Mutating a nanobody against a protein-tyrosine-phosphatase

The target is a protein-tyrosine-phosphatase from Actinomycetes: MIHVTFVCTGNICRSPMAERIFAEHVRREGLGDRVRVTSAGTHGYHVGDGADPRTDKVLEAAGYPTGHRAAQVGDDHLSADLVVPLDTGHDRILARLGVPAERRRLLRSFDPRADGDSVPDPYYGDVTDFELVRDQIEAAVPGLLDWVREN

The starting nanobody, numbered sequentially along its chain, is: EVQLVESGGGLVRAGGSLRLSCAASLRSPSLGIIEMGWFRQDPGKEREFVAAINWEDGSTSYPDSVKGRFTISKDNARNAVYLQMNNLKPEDTAVYYCAVNIINLARKSLRGYWGQGTQVTVSS

Predicted structure:
């Protein structure tokens, strides 16, 4: 089973959204028995909490499931076949944790039309910032699905 | 592996100022600070984020409730953070907790640590 994990800071905004969106597309493509999707945060401040209510709102509006519980990056996530940081800061922390470059790919690198490397942190913004995050994640989904099919 | 020592709390009148300090004692050279910050909590309420500073690039974060009134800063040599709290209001009354996110380079792991808390009381 292929393990893909998404990593952001608190695991309440960006990476839970990525997990929920990608897991649903994996299911819709009939890949659910072959692909395991998780997410985690570099910081443990929110461990055990649900996702940010705005994360859940934009997921529900686009027909994606909710129910995420925050976790901090651990051995399970670090051993994933693909570790997907949401921004370059997350990527640098994962490198310091020993994840080799061939297993780390920035989320936006899967979107050929991306104009930047990082998904901005929406935490201090409003619902439109969360909608931007959703749109950026969705734009990366085809590239992520291609990666999973080739691996 | 890590001890946090907070200081600087107390009683102050509305409109006043306080400066909180927190120093991290790292027991091993394999430990590094990723980020330090402050949270606060009243009895019976959820813990509220107050401020954080990234150890690598010095960038800071604040919620709207304190932005413009509170300033976080760091001292790399002392492994310390400071929270300057200006124009204090009665709703700022809480126990303030220092927090740190630590990388262990030997174990290749991350772990968060919390201080024991310091009381800030703002009287009207």
């Amino acid at each position: 089973m292929i393990h893909v994990t998404f990593v952001c800071t608190g695991n309440i905004c960006r990476s839970p959204m990525a997990e929920r969106i990608f897991a649903e597309h994996v299911r819709r493509e009939g890949l659910g028995d072959r692909v395991r999707v998780t997410s985690a945060g570099t910081h443990g401040y929110h461990v055990g909490d649900g996702a940010d209510p705005r994360t859940d709102k934009v997921l529900e509006a686009a027909g994606y499931p909710t129910g995420h519980r925050a976790a901090q990056v651990g051995d399970d996530h670090l051993s994933a076949d693909l570790v997907v940081p949401l921004d370059t800061g997350h990527d640098r922390i994962l490198a310091r944790l020993g994840v080799p470059a061939e297993r780390r790919r920035l989320l936006r690198s899967f979107d050929p039309r991306a104009d930047g490397d990082s998904v901005p942190d929406p935490y201090y913004g409003d619902v439109t910032d969360f909608e931007l995050v959703r749109d950026q994640i969705e734009a990366a989904v085809p590239g992520l699905l291609d990666w999973v099919r080739e691996n | 592996e890590v001890q946090l020592v907070e200081s600087g709390g107390g009683l102050v009148r509305a409109g006043g100022s306080l400066r909180l300090s927190c120093a991290a004692s790292l027991r091993s050279p394999s430990l590094g600070i990723i980020e330090m910050g402050w949270f606060r909590q009243d009895p019976g309420k959820e813990r509220e984020f107050v401020a954080a500073i990234n150890w690598e690039d010095g960038s800071t974060s604040y919620p709207d409730s304190v932005k413009g009134r509170f300033t976080i800063s760091k001292d790399n040599a002392r492994n310390a953070v400071y929270l300057q709290m200006n124009n204090l209001k009665p709703e700022d009354t809480a126990v303030y907790y220092c927090a740190v996110n630590i990388i262990n380079l030997a174990r290749k792991s991350l772990r968060g640590y919390w201080g024991q808390g310091t009381q800030v009381t703002v009287s009207s």

All structures and binding outcomes here are computed predictions, not measurements.

1. Does S61G+N101Q weaken binding? No, it is predicted to strengthen it, and the pair becomes the baseline. In CDR3, the longer Q101 keeps a hydrogen bond to target Q72, trades those to H43 and the T42 backbone for one to the G44 backbone, and reaches Y45. Binder E35 gains a hydrogen bond to target Y45, while G61 in CDR2 largely gives up target Y124. Neither mutation can be credited alone.

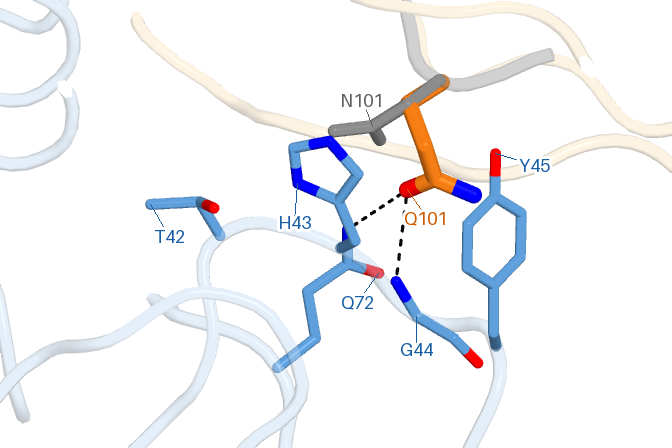
N101Q with target T42, H43, G44, Y45 and Q72, showing the old side chain in gray, the new in orange and target residues in blue. Throughout, dashed lines are the polar contacts of just the one model drawn; some don't hold up in repeat predictions, and the text doesn't count them.

2. What verdict would you give L105I for binding the target? Neutral; predicted binding is about flat, and the baseline stays. Leucine and isoleucine at this CDR3 position both only graze target R96, which probably explains why exchanging them matters little.

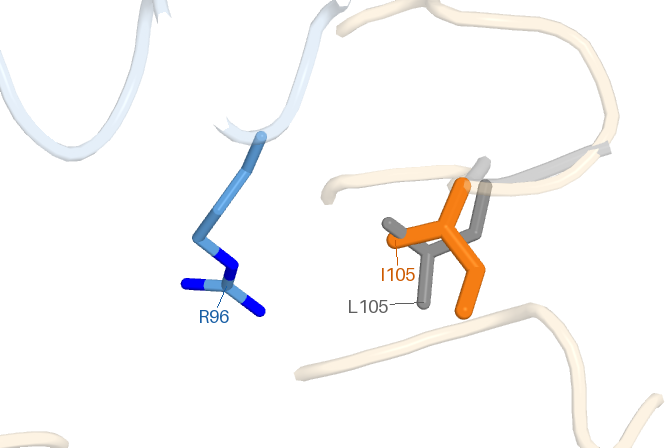
L105I beside target R96.

3. Does the E35L+L110I variant hold on to the target more tightly? Seemingly not; its predicted grip loosens greatly. In the baseline, E35 in CDR1 lies against target H43 and hydrogen-bonds to Y45, while L110 in CDR3 nestles among target T42, I93 and L97. The variant cannot be placed reliably. Losing the carboxylate at 35, moving the side-chain branch at 110, or both may be responsible.

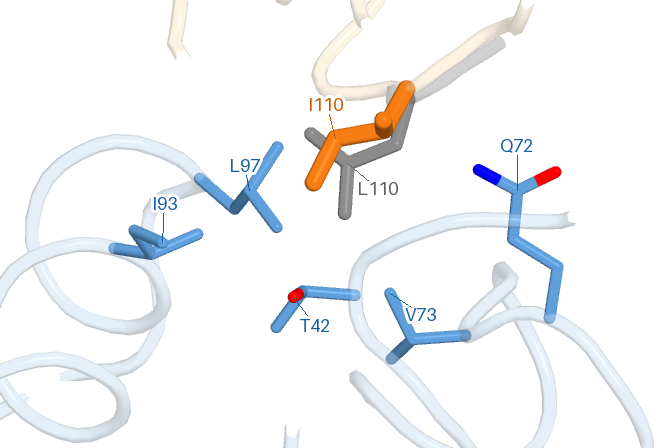
L110I with target T42, Q72, V73, I93 and L97.

4. Would I103P+G112Y be considered an affinity-maturing change? No, it severely erodes predicted affinity. In the baseline CDR3, I103 rests against target R96 and L97, and G112 just brushes target Q72. No dependable complex emerges for the variant. Proline may distort the loop, and tyrosine may need more room than glycine leaves.

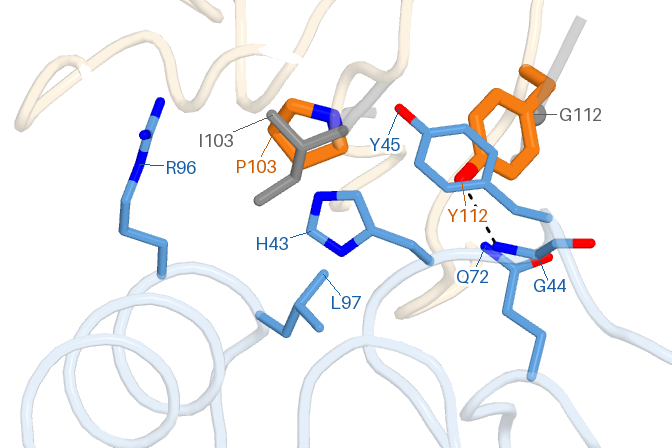
I103P+G112Y with target H43, G44, Y45, Q72, R96 and L97.

5. Does S109T+L110I leave the nanobody's affinity intact? No, predicted affinity drops. CDR3 residue 109 only skims target L97 either way. I110 keeps target T42 and L97 and adds a hydrogen bond from its backbone to Q72, but both it and binder I34 lose their packing against target I93. Poorer coverage of that hydrophobic helix residue is a plausible cause.

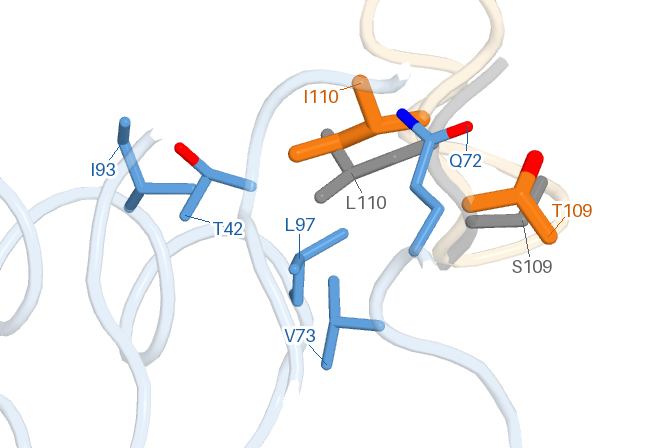
S109T+L110I with target T42, Q72, V73, I93 and L97.

6. Does L105Y weaken binding? Yes, in the prediction it does. Where leucine hardly meets target R96, tyrosine lies against it and forms a hydrogen bond. These added contacts do not explain the loss, but they show that an extra interaction need not improve a design.

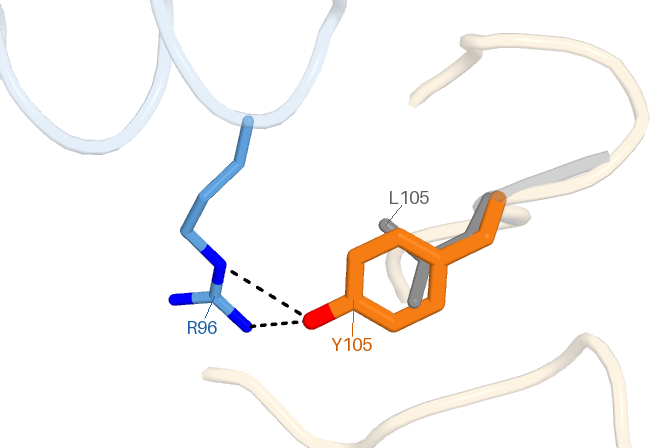
L105Y beside target R96.

7. What verdict would you give Q101W+L110N? Strongly unfavourable; predicted binding goes far down. Baseline Q101 hydrogen-bonds to target Q72 and the G44 backbone, and L110 covers target T42, I93 and L97. The variant's position on the target is uncertain. Tryptophan may crowd a polar site, while asparagine seems a poor match for a hydrophobic one.

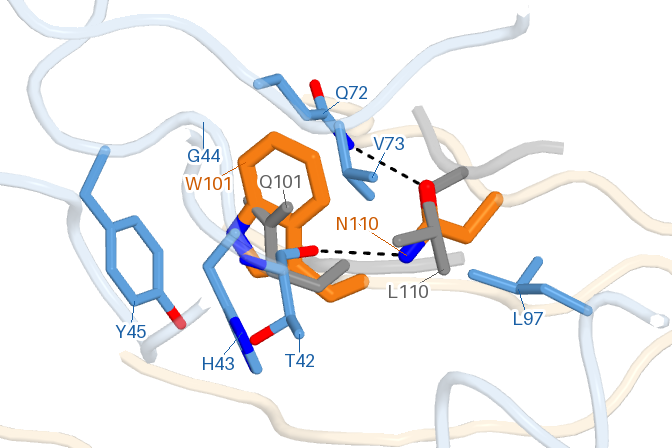
Q101W+L110N with target T42, H43, G44, Y45, Q72, V73 and L97.

8. Does the G112A variant hold on more tightly? Seemingly yes, as modelled, and it becomes the baseline. Glycine only brushes target Q72, whereas alanine sits against target G44 and Y45, suggesting that its methyl group fills a small gap. The backbones of binder E35 and Q101 now hydrogen-bond to Y45, replacing the bond from the E35 side chain, and binder L110 gains contact with target Q72.

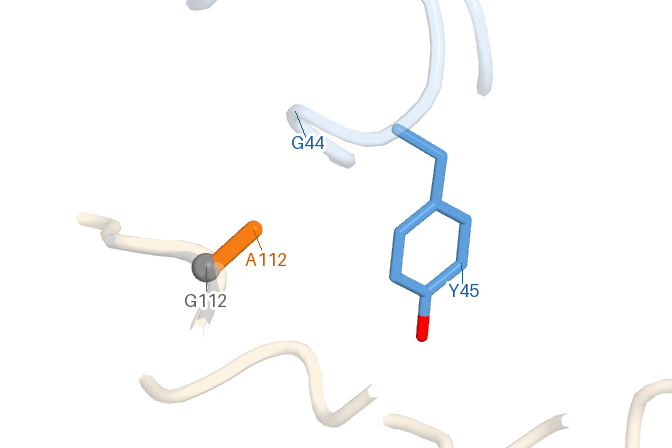
G112A with target G44 and Y45.

9. Would E35H+Q101Y count as affinity maturation? No, it sharply erodes predicted affinity. Binder E35 and Q101 both lean on target H43 and bond through their backbones to Y45. Two new rings may overcrowd this target loop, though the variant yields no trustworthy structure to confirm it.

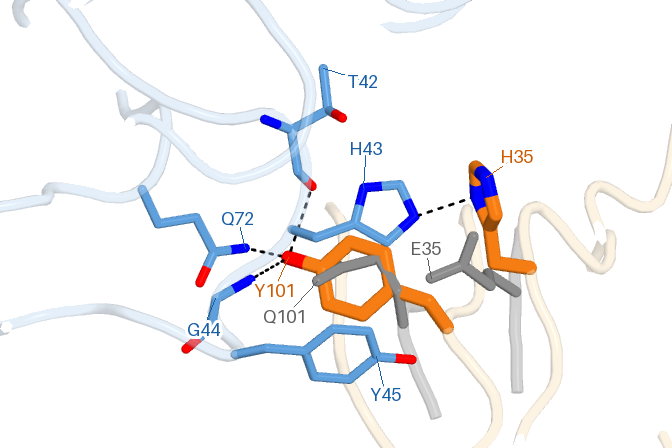
E35H+Q101Y with target T42, H43, G44, Y45 and Q72.

10. Does I34H+G61I leave affinity intact? No, computed affinity drops steeply. In the baseline, I34 in CDR1 meets target I93, and G61 lightly touches target Y124. The new contacts cannot be assigned with confidence. The more polar histidine may suit I93 poorly, and a branched side chain at 61 may disturb CDR2.

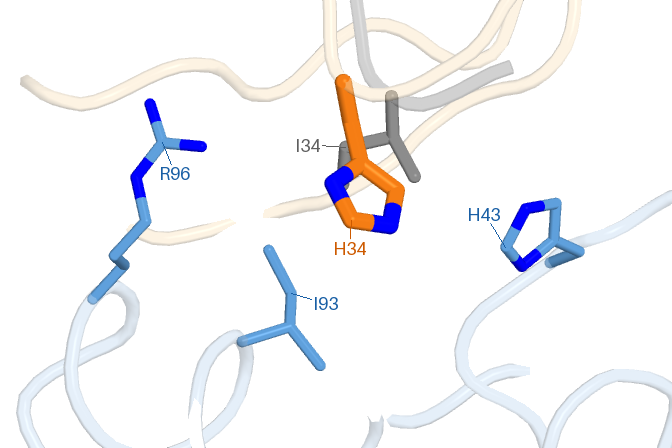
I34H with target H43, I93 and R96.

11. Does E35K+G61D weaken binding? Yes, it is predicted to weaken it greatly. Lysine reverses the charge of a binder residue lying against target H43, and aspartate introduces a charge near target Y124. Either could upset the fit against these rings, but the variant has no reliable binding arrangement to inspect.

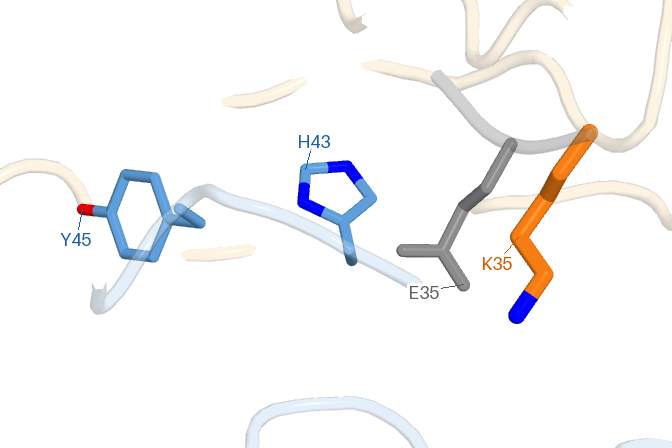
E35K with target H43 and Y45.

12. What verdict would you give G32H+I34L? Favourable; predicted binding goes up, and both CDR1 mutations join the baseline. L34 keeps target I93 and also reaches H43, spanning helix and loop. H32 grazes target R96, where glycine has no steady contact. Leucine's wider reach is a plausible explanation, but this round does not separate the mutations.

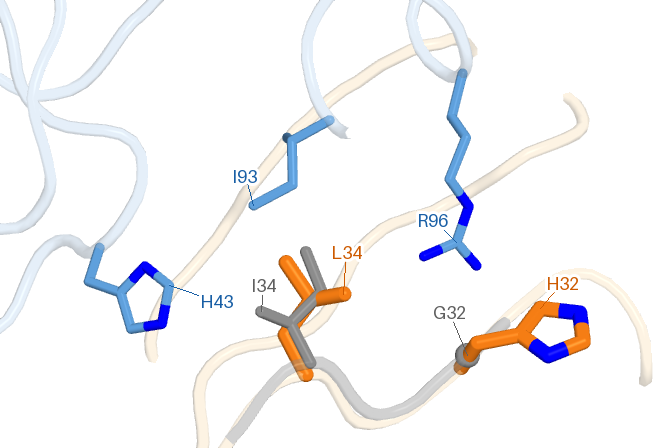
G32H+I34L with target H43, I93 and R96.

13. Does the H32F+Q101Y variant hold the target more tightly? Seemingly not; its modelled grip is far looser. Baseline H32 only skims target R96, while Q101 engages target H43, G44, Y45 and Q72. The variant cannot be positioned with confidence, as in rounds 7 and 9. An aromatic residue at 101 is the shared suspect, though each time it accompanies another mutation.

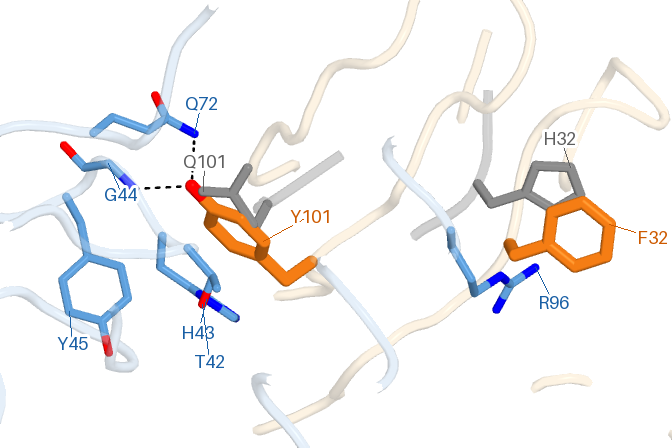
H32F+Q101Y with target T42, H43, G44, Y45, Q72 and R96.

14. Would L105G+L110I be considered affinity-maturing? No, it erodes predicted affinity heavily. I110 retains target Q72 and L97 but loses T42, V73 and I93, and G105 gives up a faint contact with target R96. Binder I103 slips off target L97, and the E35 and Q101 backbones lose their bonds to target Y45. New hydrogen bonds, from the E35 side chain to Y45 and the binder's A112 backbone to Q72, apparently cannot compensate.

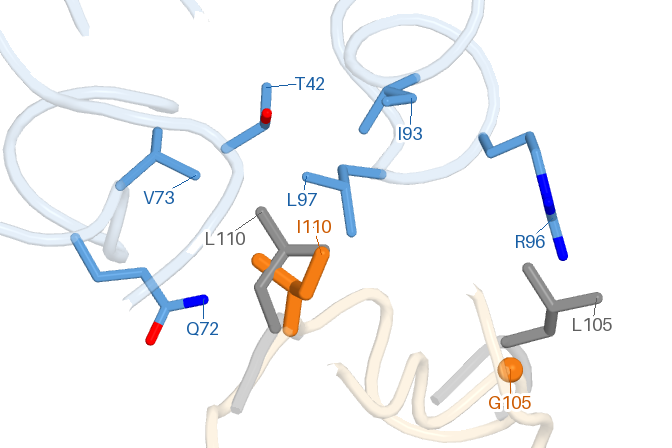
L105G+L110I with target T42, Q72, V73, I93, R96 and L97.

15. Does K108S+S109G leave affinity intact? No, predicted affinity falls sharply. In CDR3, K108 lies against target L97 and hydrogen-bonds to the R96 backbone. S108 still meets L97 and bonds to that residue's backbone instead, while binder residue 109 remains marginal. Such small contact changes do not explain so large a loss; glycine may make the loop too flexible.

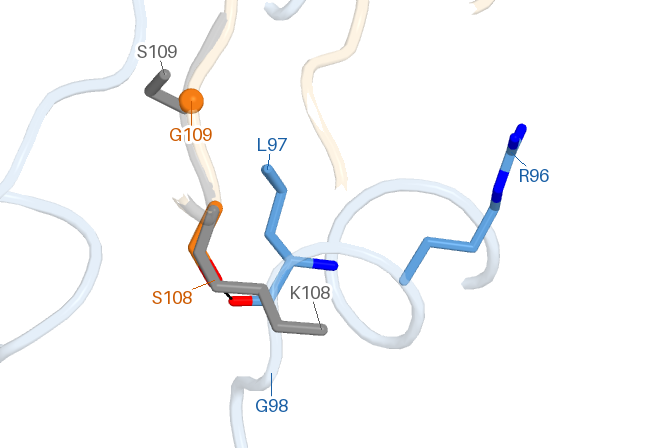
K108S+S109G with target R96, L97 and G98.

16. Does L105G+K108N weaken binding? Yes, it is expected to. G105 loses its light touch on target R96, and N108 stays against target L97 but lacks lysine's hydrogen bond to the R96 backbone. Asparagine may be too short to reach it, and glycine may also loosen CDR3.

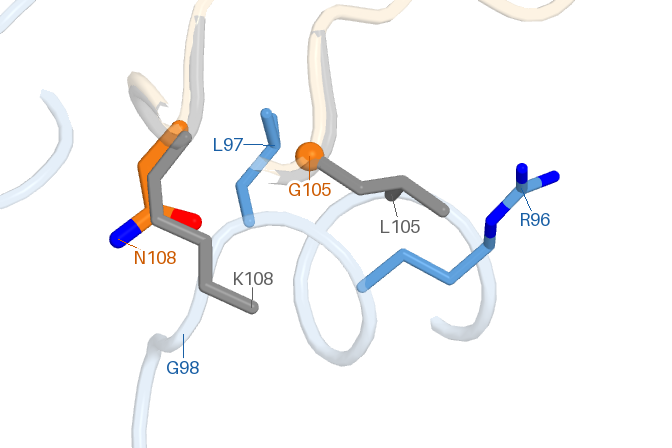
L105G+K108N with target R96, L97 and G98.

17. What verdict would you give I103Q+L110F? Very unfavourable; computed binding goes far down. Binder I103 and L110 together cover the target helix at I93, R96 and L97, with L110 also reaching target T42, Q72 and V73. How the variant sits is unresolved. Glutamine may be too polar for this surface, and phenylalanine too bulky for leucine's niche.

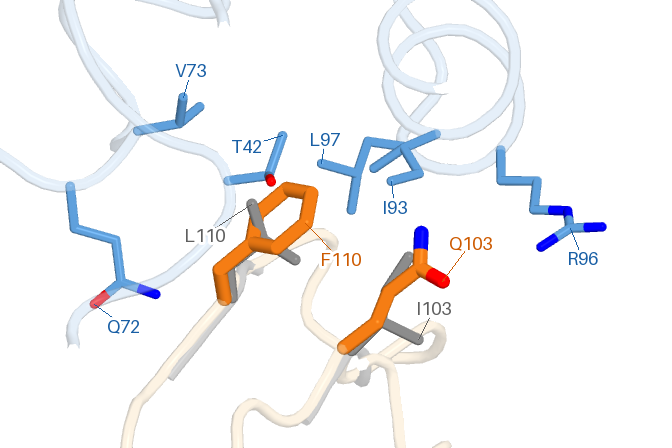
I103Q+L110F with target T42, Q72, V73, I93, R96 and L97.

18. Does the Q101D+A112L variant hold on more tightly? Seemingly not; its predicted grip loosens. D101 keeps the hydrogen bonds to target G44 and Q72, and L112 meets target G44 and Y45 as alanine does. However, Y45 loses its packing with binder residues 101 and W114 and its bonds to the backbones of 35 and 101. The shorter aspartate, the larger leucine or both may unseat it.

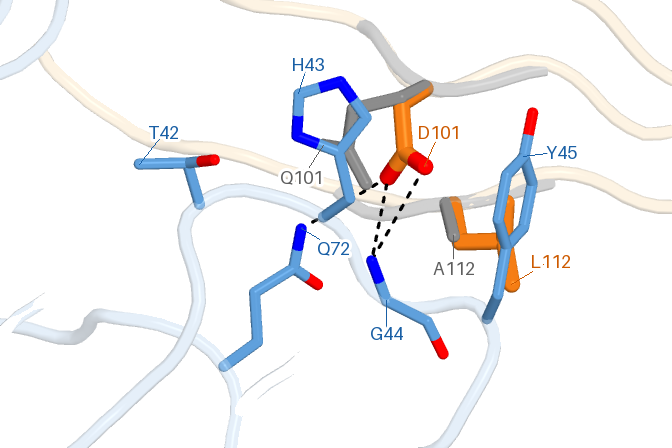
Q101D+A112L with target T42, H43, G44, Y45 and Q72.

The best design overall is the baseline from round 12, carrying G32H+I34L+S61G+N101Q+G112A. Its interface is modelled with confidence, and it is predicted to bind far better than the starting nanobody.

Its sequence is: EVQLVESGGGLVRAGGSLRLSCAASLRSPSLHILEMGWFRQDPGKEREFVAAINWEDGSTGYPDSVKGRFTISKDNARNAVYLQMNNLKPEDTAVYYCAVQIINLARKSLRAYWGQGTQVTVSS

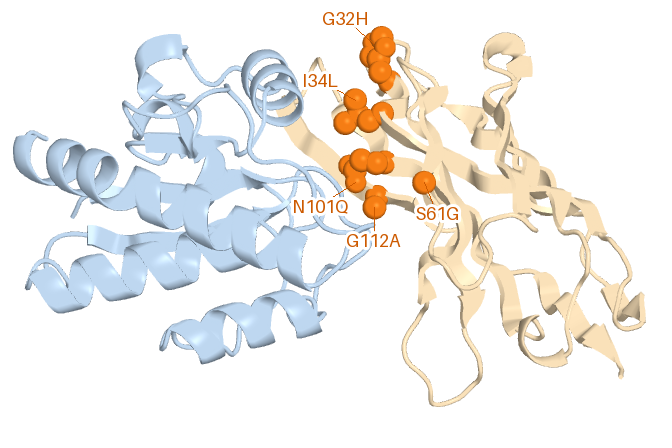
The whole final complex, with the target pale blue, the binder pale orange and side chains that differ from the start as orange spheres.

The predictions favour a binder that encloses the target's H43–Y45 loop and covers the helical patch at I93, R96 and L97. At the loop, they favour glutamine at 101 for its reach and hydrogen bonding, glutamate retained at 35 against target H43, and a small alanine at 112, the only gain traced to a single mutation. Binder F39, A99 and W114 complete the hydrophobic surroundings of target Y45. Framework F49 meets target Y123 and Y124, with glycine at binder position 61 nearby.

At the helix, the predictions favour aliphatic side chains of a particular shape: leucine at 34 and 110, and isoleucine at 103. Lysine at 108 supplies a long hydrogen-bond donor for the target's R96 backbone. At the edge of the site, the best design carries histidine at 32, and leucine and isoleucine serve about equally at 105.

The predictions disfavour tyrosine at 105. On evidence from paired mutations only, they also argue against aromatics at 101, bulky residues at 112, replacing E35 or I103, shortening K108, glycine at 105 or 109, and replacing L110, even with isoleucine.